# Designing an antibody against a bacterial YlxP-like protein

How does an antibody hold a surface that is partly oily and partly charged? That is the problem posed by this site on a bacterial YlxP-like protein. It spans helix and strand, mixing valine, leucine and isoleucine with acids and amides. A binder has to cover the nonpolar groups while offering partners to the polar ones that lose contact with water.

The target sequence, possibly one domain of the protein: MKNNTCIIGSLVFEIEIPDAFSLKEKRRVLNSLKTKIKNKFNVSISEIGEKDIWNRSVLAVVTVSDSRNFVDEILQKVVNFFENFAYINILSIREEIL

The starting antibody's heavy and light variable domains: VH: QVQLVQSGAEVKKPGSSVKVSCKASGYSISEYRMHWVRQAPGQGLEWIGYIGANAGKIEYNQKFKDKATITADESTNTAYMELSSLRSEDTAVYYCARLQIRGSYWGQGTLVTVSS VL: DIQMTQSPSTLSASVGDRVTITCSASSSVNFLHWYQQKPGKAPKLLIYTASNLASGVPARFSGSGSGTEFTLTISSLQPDDFATYYCHQYSSSRNTFGQGTKVEVK

Predicted starting complex, target first:
Amino acid sequence: MKNNTCIIGSLVFEIEIPDAFSLKEKRRVLNSLKTKIKNKFNVSISEIGEKDIWNRSVLAVVTVSDSRNFVDEILQKVVNFFENFAYINILSIREEIL
Amino acid sequence: QVQLVQSGAEVKKPGSSVKVSCKASGYSISEYRMHWVRQAPGQGLEWIGYIGANAGKIEYNQKFKDKATITADESTNTAYMELSSLRSEDTAVYYCARLQIRGSYWGQGTLVTVSS
Amino acid sequence: DIQMTQSPSTLSASVGDRVTITCSASSSVNFLHWYQQKPGKAPKLLIYTASNLASGVPARFSGSGSGTEFTLTISSLQPDDFATYYCHQYSSSRNTFGQGTKVEVK
């Protein structure tokens, strides 16, 4: 007996951009990060907070699969990508798998 | 199935050097930082340093920057730590570890004994 | 450098006891991990980012705290829990372990 399994994984990053001194500079950093994340992983990514603060941002990343292990693996890889991305420091991470 | 397998125990004389290897399987060492941590007999854990992804940043604990040299070889998927000018107080178990915000993987440890 | 100080250094306890270990940092810490280590073994991650249970870790382990003060709690000590526990300040630049807390049989 089989159910249609839908596992949703999410990450909410609070970050700082220490070398951004304008919203234009912040936007350049965030657009680079978003483009690279979308090209490398099957995820949706959006800025959901601190939009008007030039050295901070809140970014949400979401993925879906029929496999909890695959979702967990993607979340781990996304966190690693953020951790190694130049120009940002991660201040906090909130994760959920539904 | 991430696994870190270290080279075997070493017995060394003061003043010599030793190079400890850490072979990774289940992932490419170019993707994650590799840390080194030591533990002297009966003592706590001490962080030595790391080498970053893609032959990136190398960071050392200041205590060890003149003692340890951390390197990696992507073609063999192996990290190395060399200790120079060994002294008896360098006797310890040395661990390699993949340390992350969400997790960690540790080698089995390599005992380095420095005896006069 | 951030200094990490654990309290107590040694704790005698019996099976079933509630065990609490604290870790104080000399300055604010964003990522605080807890490790368990048994003699002759590599450390094992218990708690990541102050309060998140690592995979395969029993629910009797929990972590709390933020900023400079952190706590590891074992709600009902089991025989397998006699070990040494370390807090670890994780960062991209410097990493610091606490001096350890040995939990031993009373």

Numbering is sequential along each chain. Residues marked heavy or light belong to the antibody, and all others to the target. No binding has been measured; every structure and outcome here is a computed prediction.

At the start, heavy Ile101 rests against Val79, Glu83 and Ile93, and light Phe31 against Ile90. Heavy Arg33 forms a salt bridge with Glu83, while heavy Arg102 pairs with Asp72 and Glu95. Each round tests a mutation on the working design, meaning the best so far.

## Round 1: asparagine in place of light Ser92

Is this mutation predicted to strengthen or weaken binding?

Prediction: Neither; binding stays about the same.

Neither residue makes a lasting contact from this spot in CDR-L3. Elsewhere, the heavy chain gains contacts with Asn84 while the antibody loses some with Glu95 and Glu83, possibly an even trade. Serine stays.

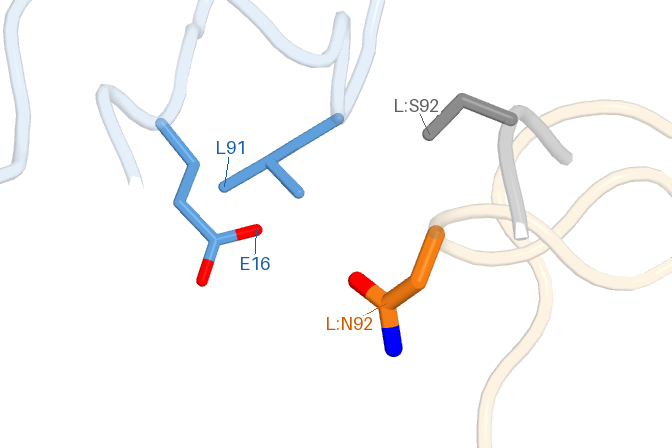
Asparagine (orange) in place of light Ser92 (gray), with target Glu16 and Leu91 in blue and the old binder laid onto the new pose. Dashes in these pictures mark polar contacts in a single prediction; the discussion ignores those that don't recur across predictions.

## Round 2: isoleucine in place of light Asn30

Would you rate this mutation positive, negative or null for affinity?

Prediction: Null, most likely.

In CDR-L1, the asparagine only grazes Ile90 and Leu91. Isoleucine settles against Leu91, a natural pairing of nonpolar groups, but the added contact seems too minor to matter. Asparagine stays.

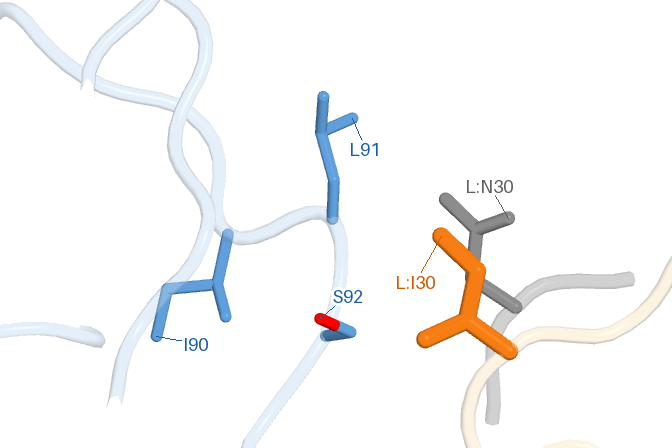
Isoleucine in place of light Asn30, with target Ile90, Leu91 and Ser92.

## Round 3: valine in place of light Phe31

What does this mutation do to affinity for the target?

Prediction: It lowers it.

The phenylalanine ring in CDR-L1 lies against Ile90, whereas valine keeps no stable contact. Both are hydrophobic, so the likely difference is size: valine is too short to cover the same surface. Phenylalanine stays.

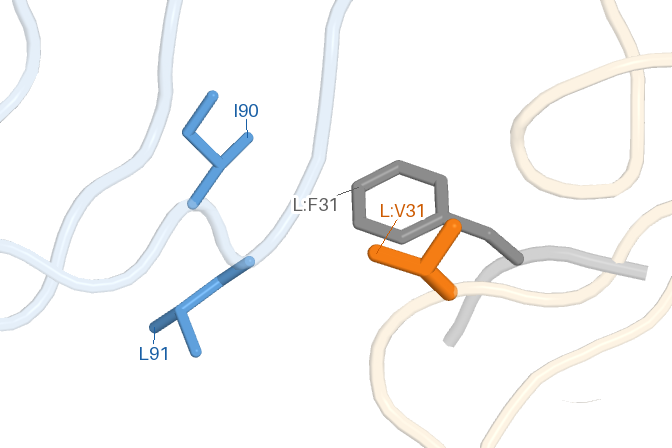
Valine in place of light Phe31, with target Ile90 and Leu91.

## Round 4: serine in place of heavy Arg102

Does this mutation affect how the antibody binds?

Prediction: It seems to; binding weakens.

From CDR-H3, arginine forms salt bridges with Asp72 and Glu95 and lies along Gln76 and Val79. Serine keeps none of this, and light Tyr48 also loses its hydrogen bond to Glu95. New contacts elsewhere do not compensate. The position probably needs a long reach, and arginine stays.

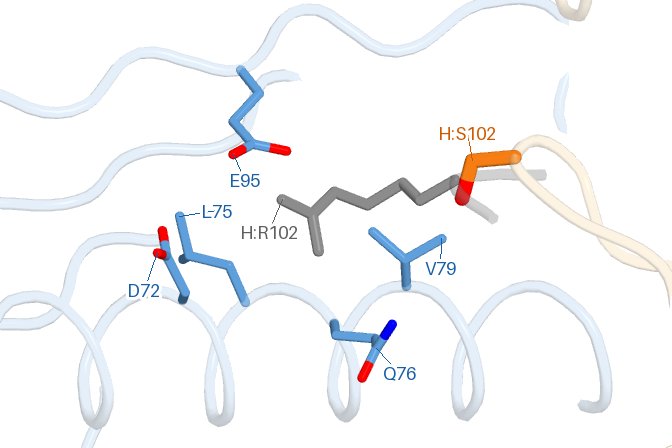
Serine in place of heavy Arg102, with target Asp72, Gln76, Val79 and Glu95.

## Round 5: glutamate in place of heavy Gln100

Does this mutation help, hurt or leave binding alone?

Prediction: It helps.

This CDR-H3 glutamine only brushes Gln76, Asn80 and Glu83, while glutamate sits against Glu83. Acids normally repel each other, so that contact is a poor explanation.

The benefit may come from a wider adjustment. Heavy Ile101 now meets Ile90, the backbone of heavy Arg33 hydrogen-bonds to Asn84, and light Asn30 bonds to the Leu91 backbone. In exchange, the salt bridge from heavy Arg102 to Asp72 and some contacts with Glu95 disappear. Glutamate joins the working design.

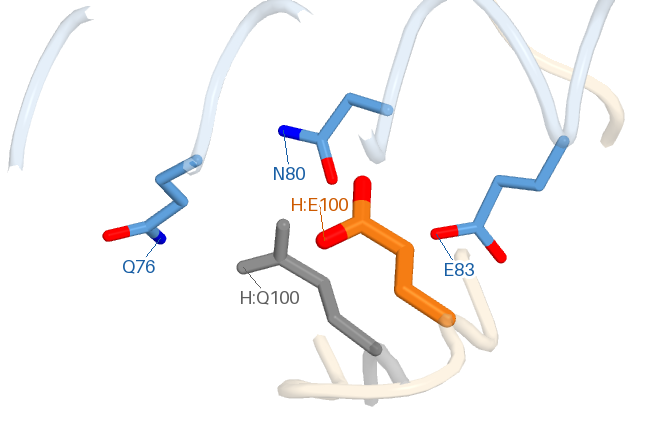
Glutamate in place of heavy Gln100, with target Gln76, Asn80 and Glu83.

## Round 6: asparagine in place of heavy Ile101

Is this variant better, worse or the same as the working design?

Prediction: Far worse.

The CDR-H3 isoleucine nestles against Glu83, Ile90 and Ile93, with a backbone hydrogen bond to Glu83. With asparagine, the antibody can no longer be placed on the target with confidence, so its contacts cannot be read. A polar amide is presumably a poor match for the target's isoleucines. Isoleucine stays.

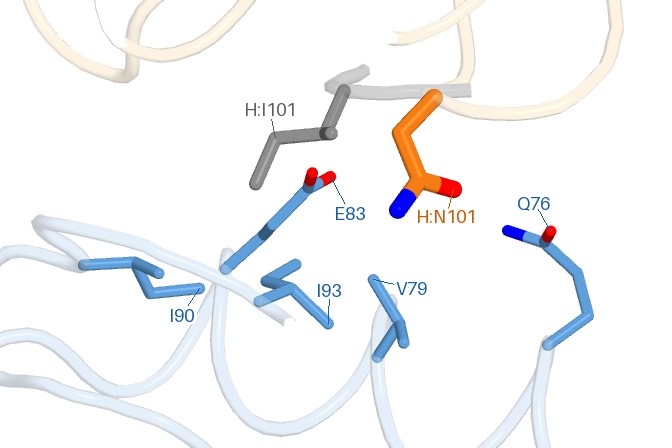
Asparagine in place of heavy Ile101, with target Val79, Glu83, Ile90 and Ile93.

## Round 7: histidine in place of heavy Ile101

Should binding grow stronger or weaker with this mutation?

Prediction: Weaker.

Histidine touches Val79, Glu83 and Ile93 and hydrogen-bonds to Glu83, but loses isoleucine's contact with Ile90. Its ring may cover the patch better than asparagine does while still being too polar and flat to match isoleucine, which stays.

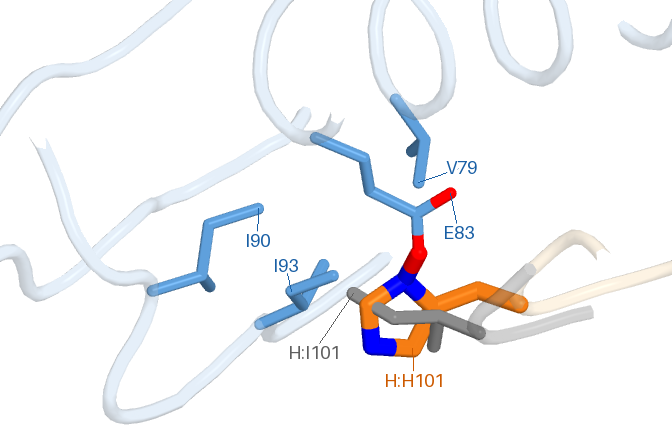
Histidine in place of heavy Ile101, with target Val79, Glu83, Ile90 and Ile93.

## Round 8: leucine in place of heavy Arg33

Is the effect on affinity positive, negative or null?

Prediction: Negative, most likely.

In the working design, this CDR-H1 arginine hydrogen-bonds to the Glu83 backbone, and its own backbone bonds to Asn84. Leucine merely leans on Asn84. Other heavy residues gain hydrogen bonds, but these apparently cannot replace a side chain that donates one to the Glu83 backbone. Leucine is rejected.

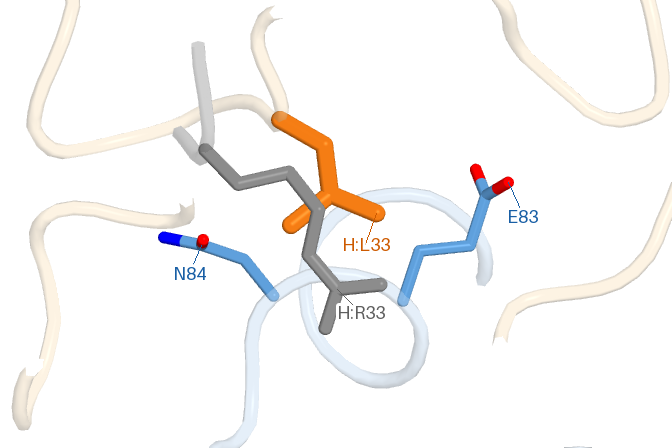
Leucine in place of heavy Arg33, with target Glu83 and Asn84.

## Round 9: lysine in place of heavy Arg33

What happens to affinity with this mutation?

Prediction: It rises.

Lysine preserves arginine's hydrogen bonds to the Glu83 backbone and to Asn84, consistent with a need for a long, positively charged donor. The contacts do not show why it does better, since the only other change is that heavy Arg102 slips off Val79. Lysine is carried forward.

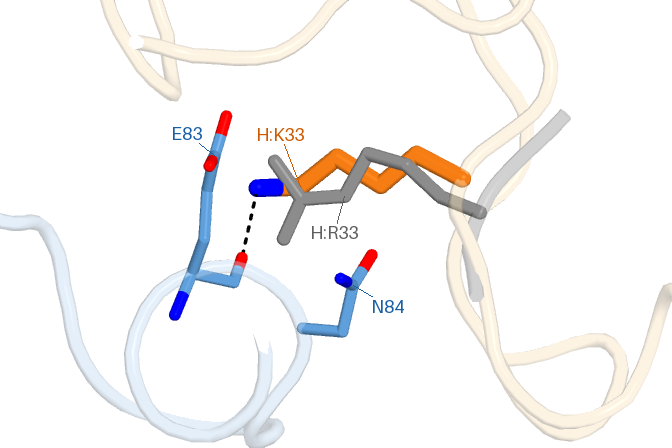
Lysine in place of heavy Arg33, with target Glu83 and Asn84.

## Round 10: leucine in place of heavy Gly52

Does this mutation make a difference to binding?

Prediction: It seems to; binding improves.

Glycine has no side chain and makes no lasting contact from CDR-H2. Leucine reaches Asn84 and Ala86, probably filling empty space. Heavy Lys57 also gains a hydrogen bond to the Ala86 backbone, and heavy Arg102 returns to Val79. The predicted gain comes even though heavy Glu100 now has its negative charge close to that of Glu83. Leucine enters the working design.

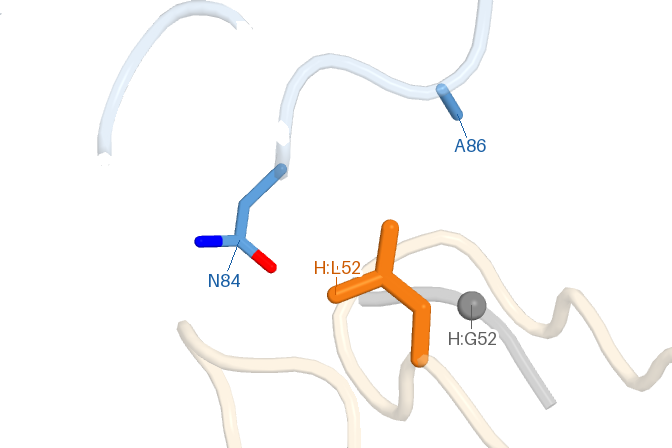
Leucine in place of heavy Gly52, with target Asn84 and Ala86.

## Round 11: aspartate in place of heavy Glu31

Is this mutation helpful, harmful or neutral?

Prediction: Neutral.

This CDR-H1 glutamate now forms a salt bridge with Lys40. The shorter aspartate loses it and only skims Asn84. The bridge may be worth little, as is common where water competes for both charges. Glutamate stays.

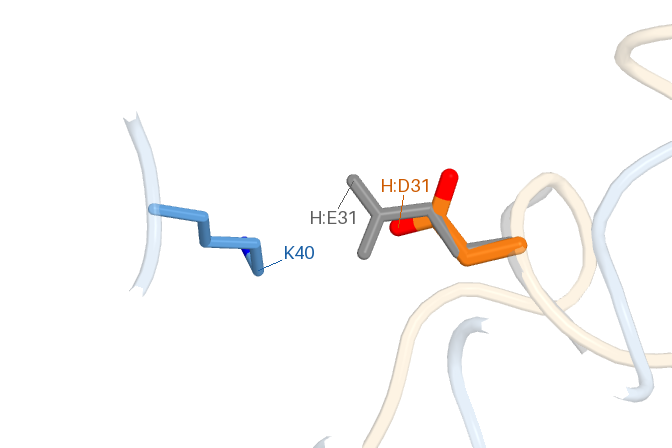
Aspartate in place of heavy Glu31, with target Lys40.

## Round 12: asparagine in place of light Ser92

On the current working design, is this variant better, worse or the same?

Prediction: About the same.

Unlike in round 1, the serine now touches Asn89 and hydrogen-bonds to the Ile90 backbone. Asparagine does both and adds a bond to the Glu83 backbone, while heavy Arg102 loses Val79. An extra hydrogen bond may only replace one to water. Serine stays.

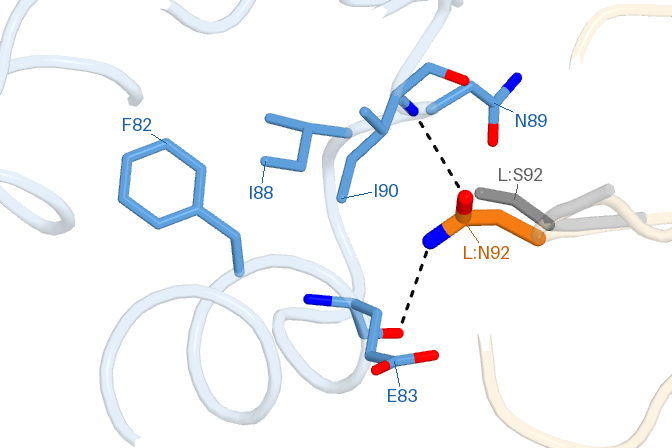
Asparagine in place of light Ser92, with target Glu83, Asn89 and Ile90.

## Round 13: leucine in place of heavy Ile29

Do you expect this mutation to strengthen or weaken binding?

Prediction: Neither; binding is roughly unchanged.

Neither isomer engages the target from this CDR-H1 position. Heavy Arg102 again leaves Val79, at no evident cost. Isoleucine stays.

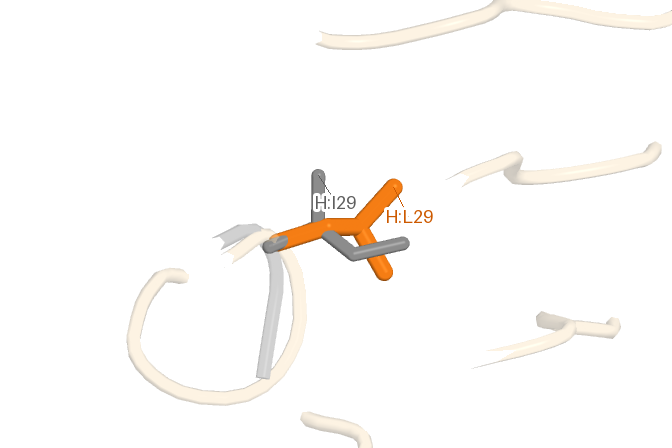
Leucine in place of heavy Ile29, with no target residue close enough to draw.

## Round 14: threonine in place of heavy Ser28

How does this mutation rate for affinity: positive, negative or null?

Prediction: Null, most likely.

Threonine adds a methyl group to another CDR-H1 position with no lasting target contact, and the interface is undisturbed. Serine stays.

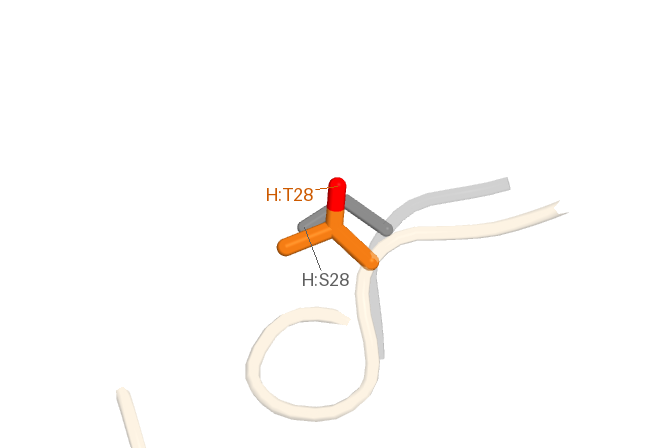
Threonine in place of heavy Ser28, with no target residue close enough to draw.

## Round 15: tyrosine in place of heavy Arg102

What does this mutation do to the antibody's affinity?

Prediction: Nothing meaningful; affinity holds steady.

Arginine now lies on Val79 and forms a salt bridge with Glu95. Tyrosine covers Gln76 and Val79 and hydrogen-bonds to Glu95, while heavy Glu100 loses contact with Glu83. Together with the serine result, this suggests that reach and a polar tip matter more here than positive charge. Arginine stays.

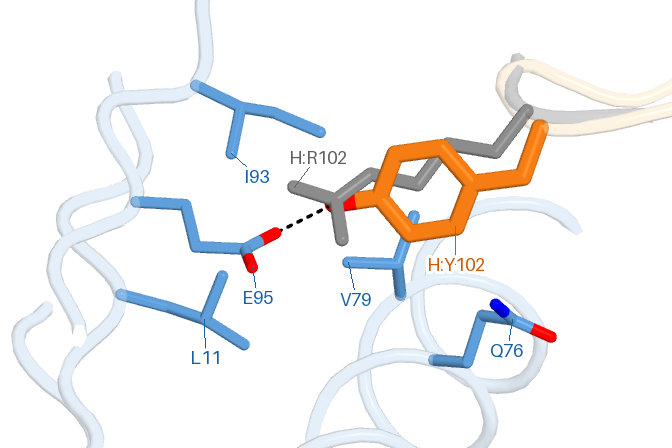
Tyrosine in place of heavy Arg102, with target Gln76, Val79 and Glu95.

## The resulting design

The best design emerges from round 10, with glutamate in place of heavy Gln100, lysine in place of heavy Arg33 and leucine in place of heavy Gly52. It is predicted to bind far better than the starting antibody, and its interface is modelled with confidence.

Its sequences: VH: QVQLVQSGAEVKKPGSSVKVSCKASGYSISEYKMHWVRQAPGQGLEWIGYILANAGKIEYNQKFKDKATITADESTNTAYMELSSLRSEDTAVYYCARLEIRGSYWGQGTLVTVSS VL: DIQMTQSPSTLSASVGDRVTITCSASSSVNFLHWYQQKPGKAPKLLIYTASNLASGVPARFSGSGSGTEFTLTISSLQPDDFATYYCHQYSSSRNTFGQGTKVEVK

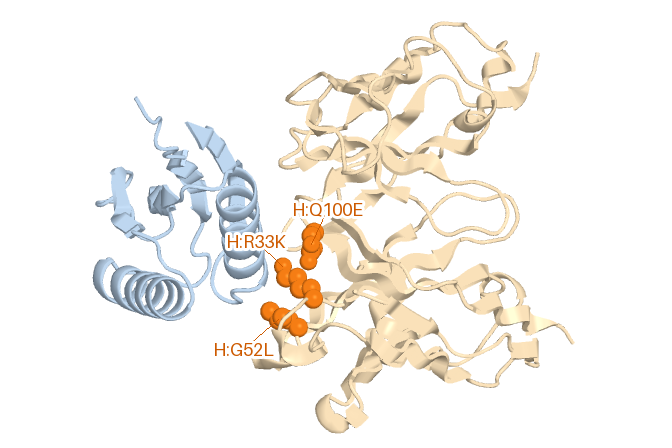
The whole final complex, with the target pale blue, the antibody pale orange and side chains that differ from the start as orange spheres.

## What this target wants from a binder

The predictions favor nonpolar cover for Val79, Ile90 and Ile93, supplied by isoleucine at heavy 101 and a large ring at light 31. They also favor leucine over glycine at heavy 52, against Asn84 and Ala86.

Among polar contacts, they favor a long donor at heavy 33 for the Glu83 backbone, with lysine ahead of arginine. At heavy 102, either arginine or tyrosine can span from Val79 to Glu95. Glutamate is preferred to glutamine at heavy 100, though the reason is unclear and it is no general case for pairing like charges.

The changes to avoid, by these predictions, are polar residues at heavy 101, especially asparagine, short side chains at heavy 102 or light 31, and a nonpolar one at heavy 33. The mutations tried at heavy 28, 29 and 31 and light 30 and 92 make little predicted difference.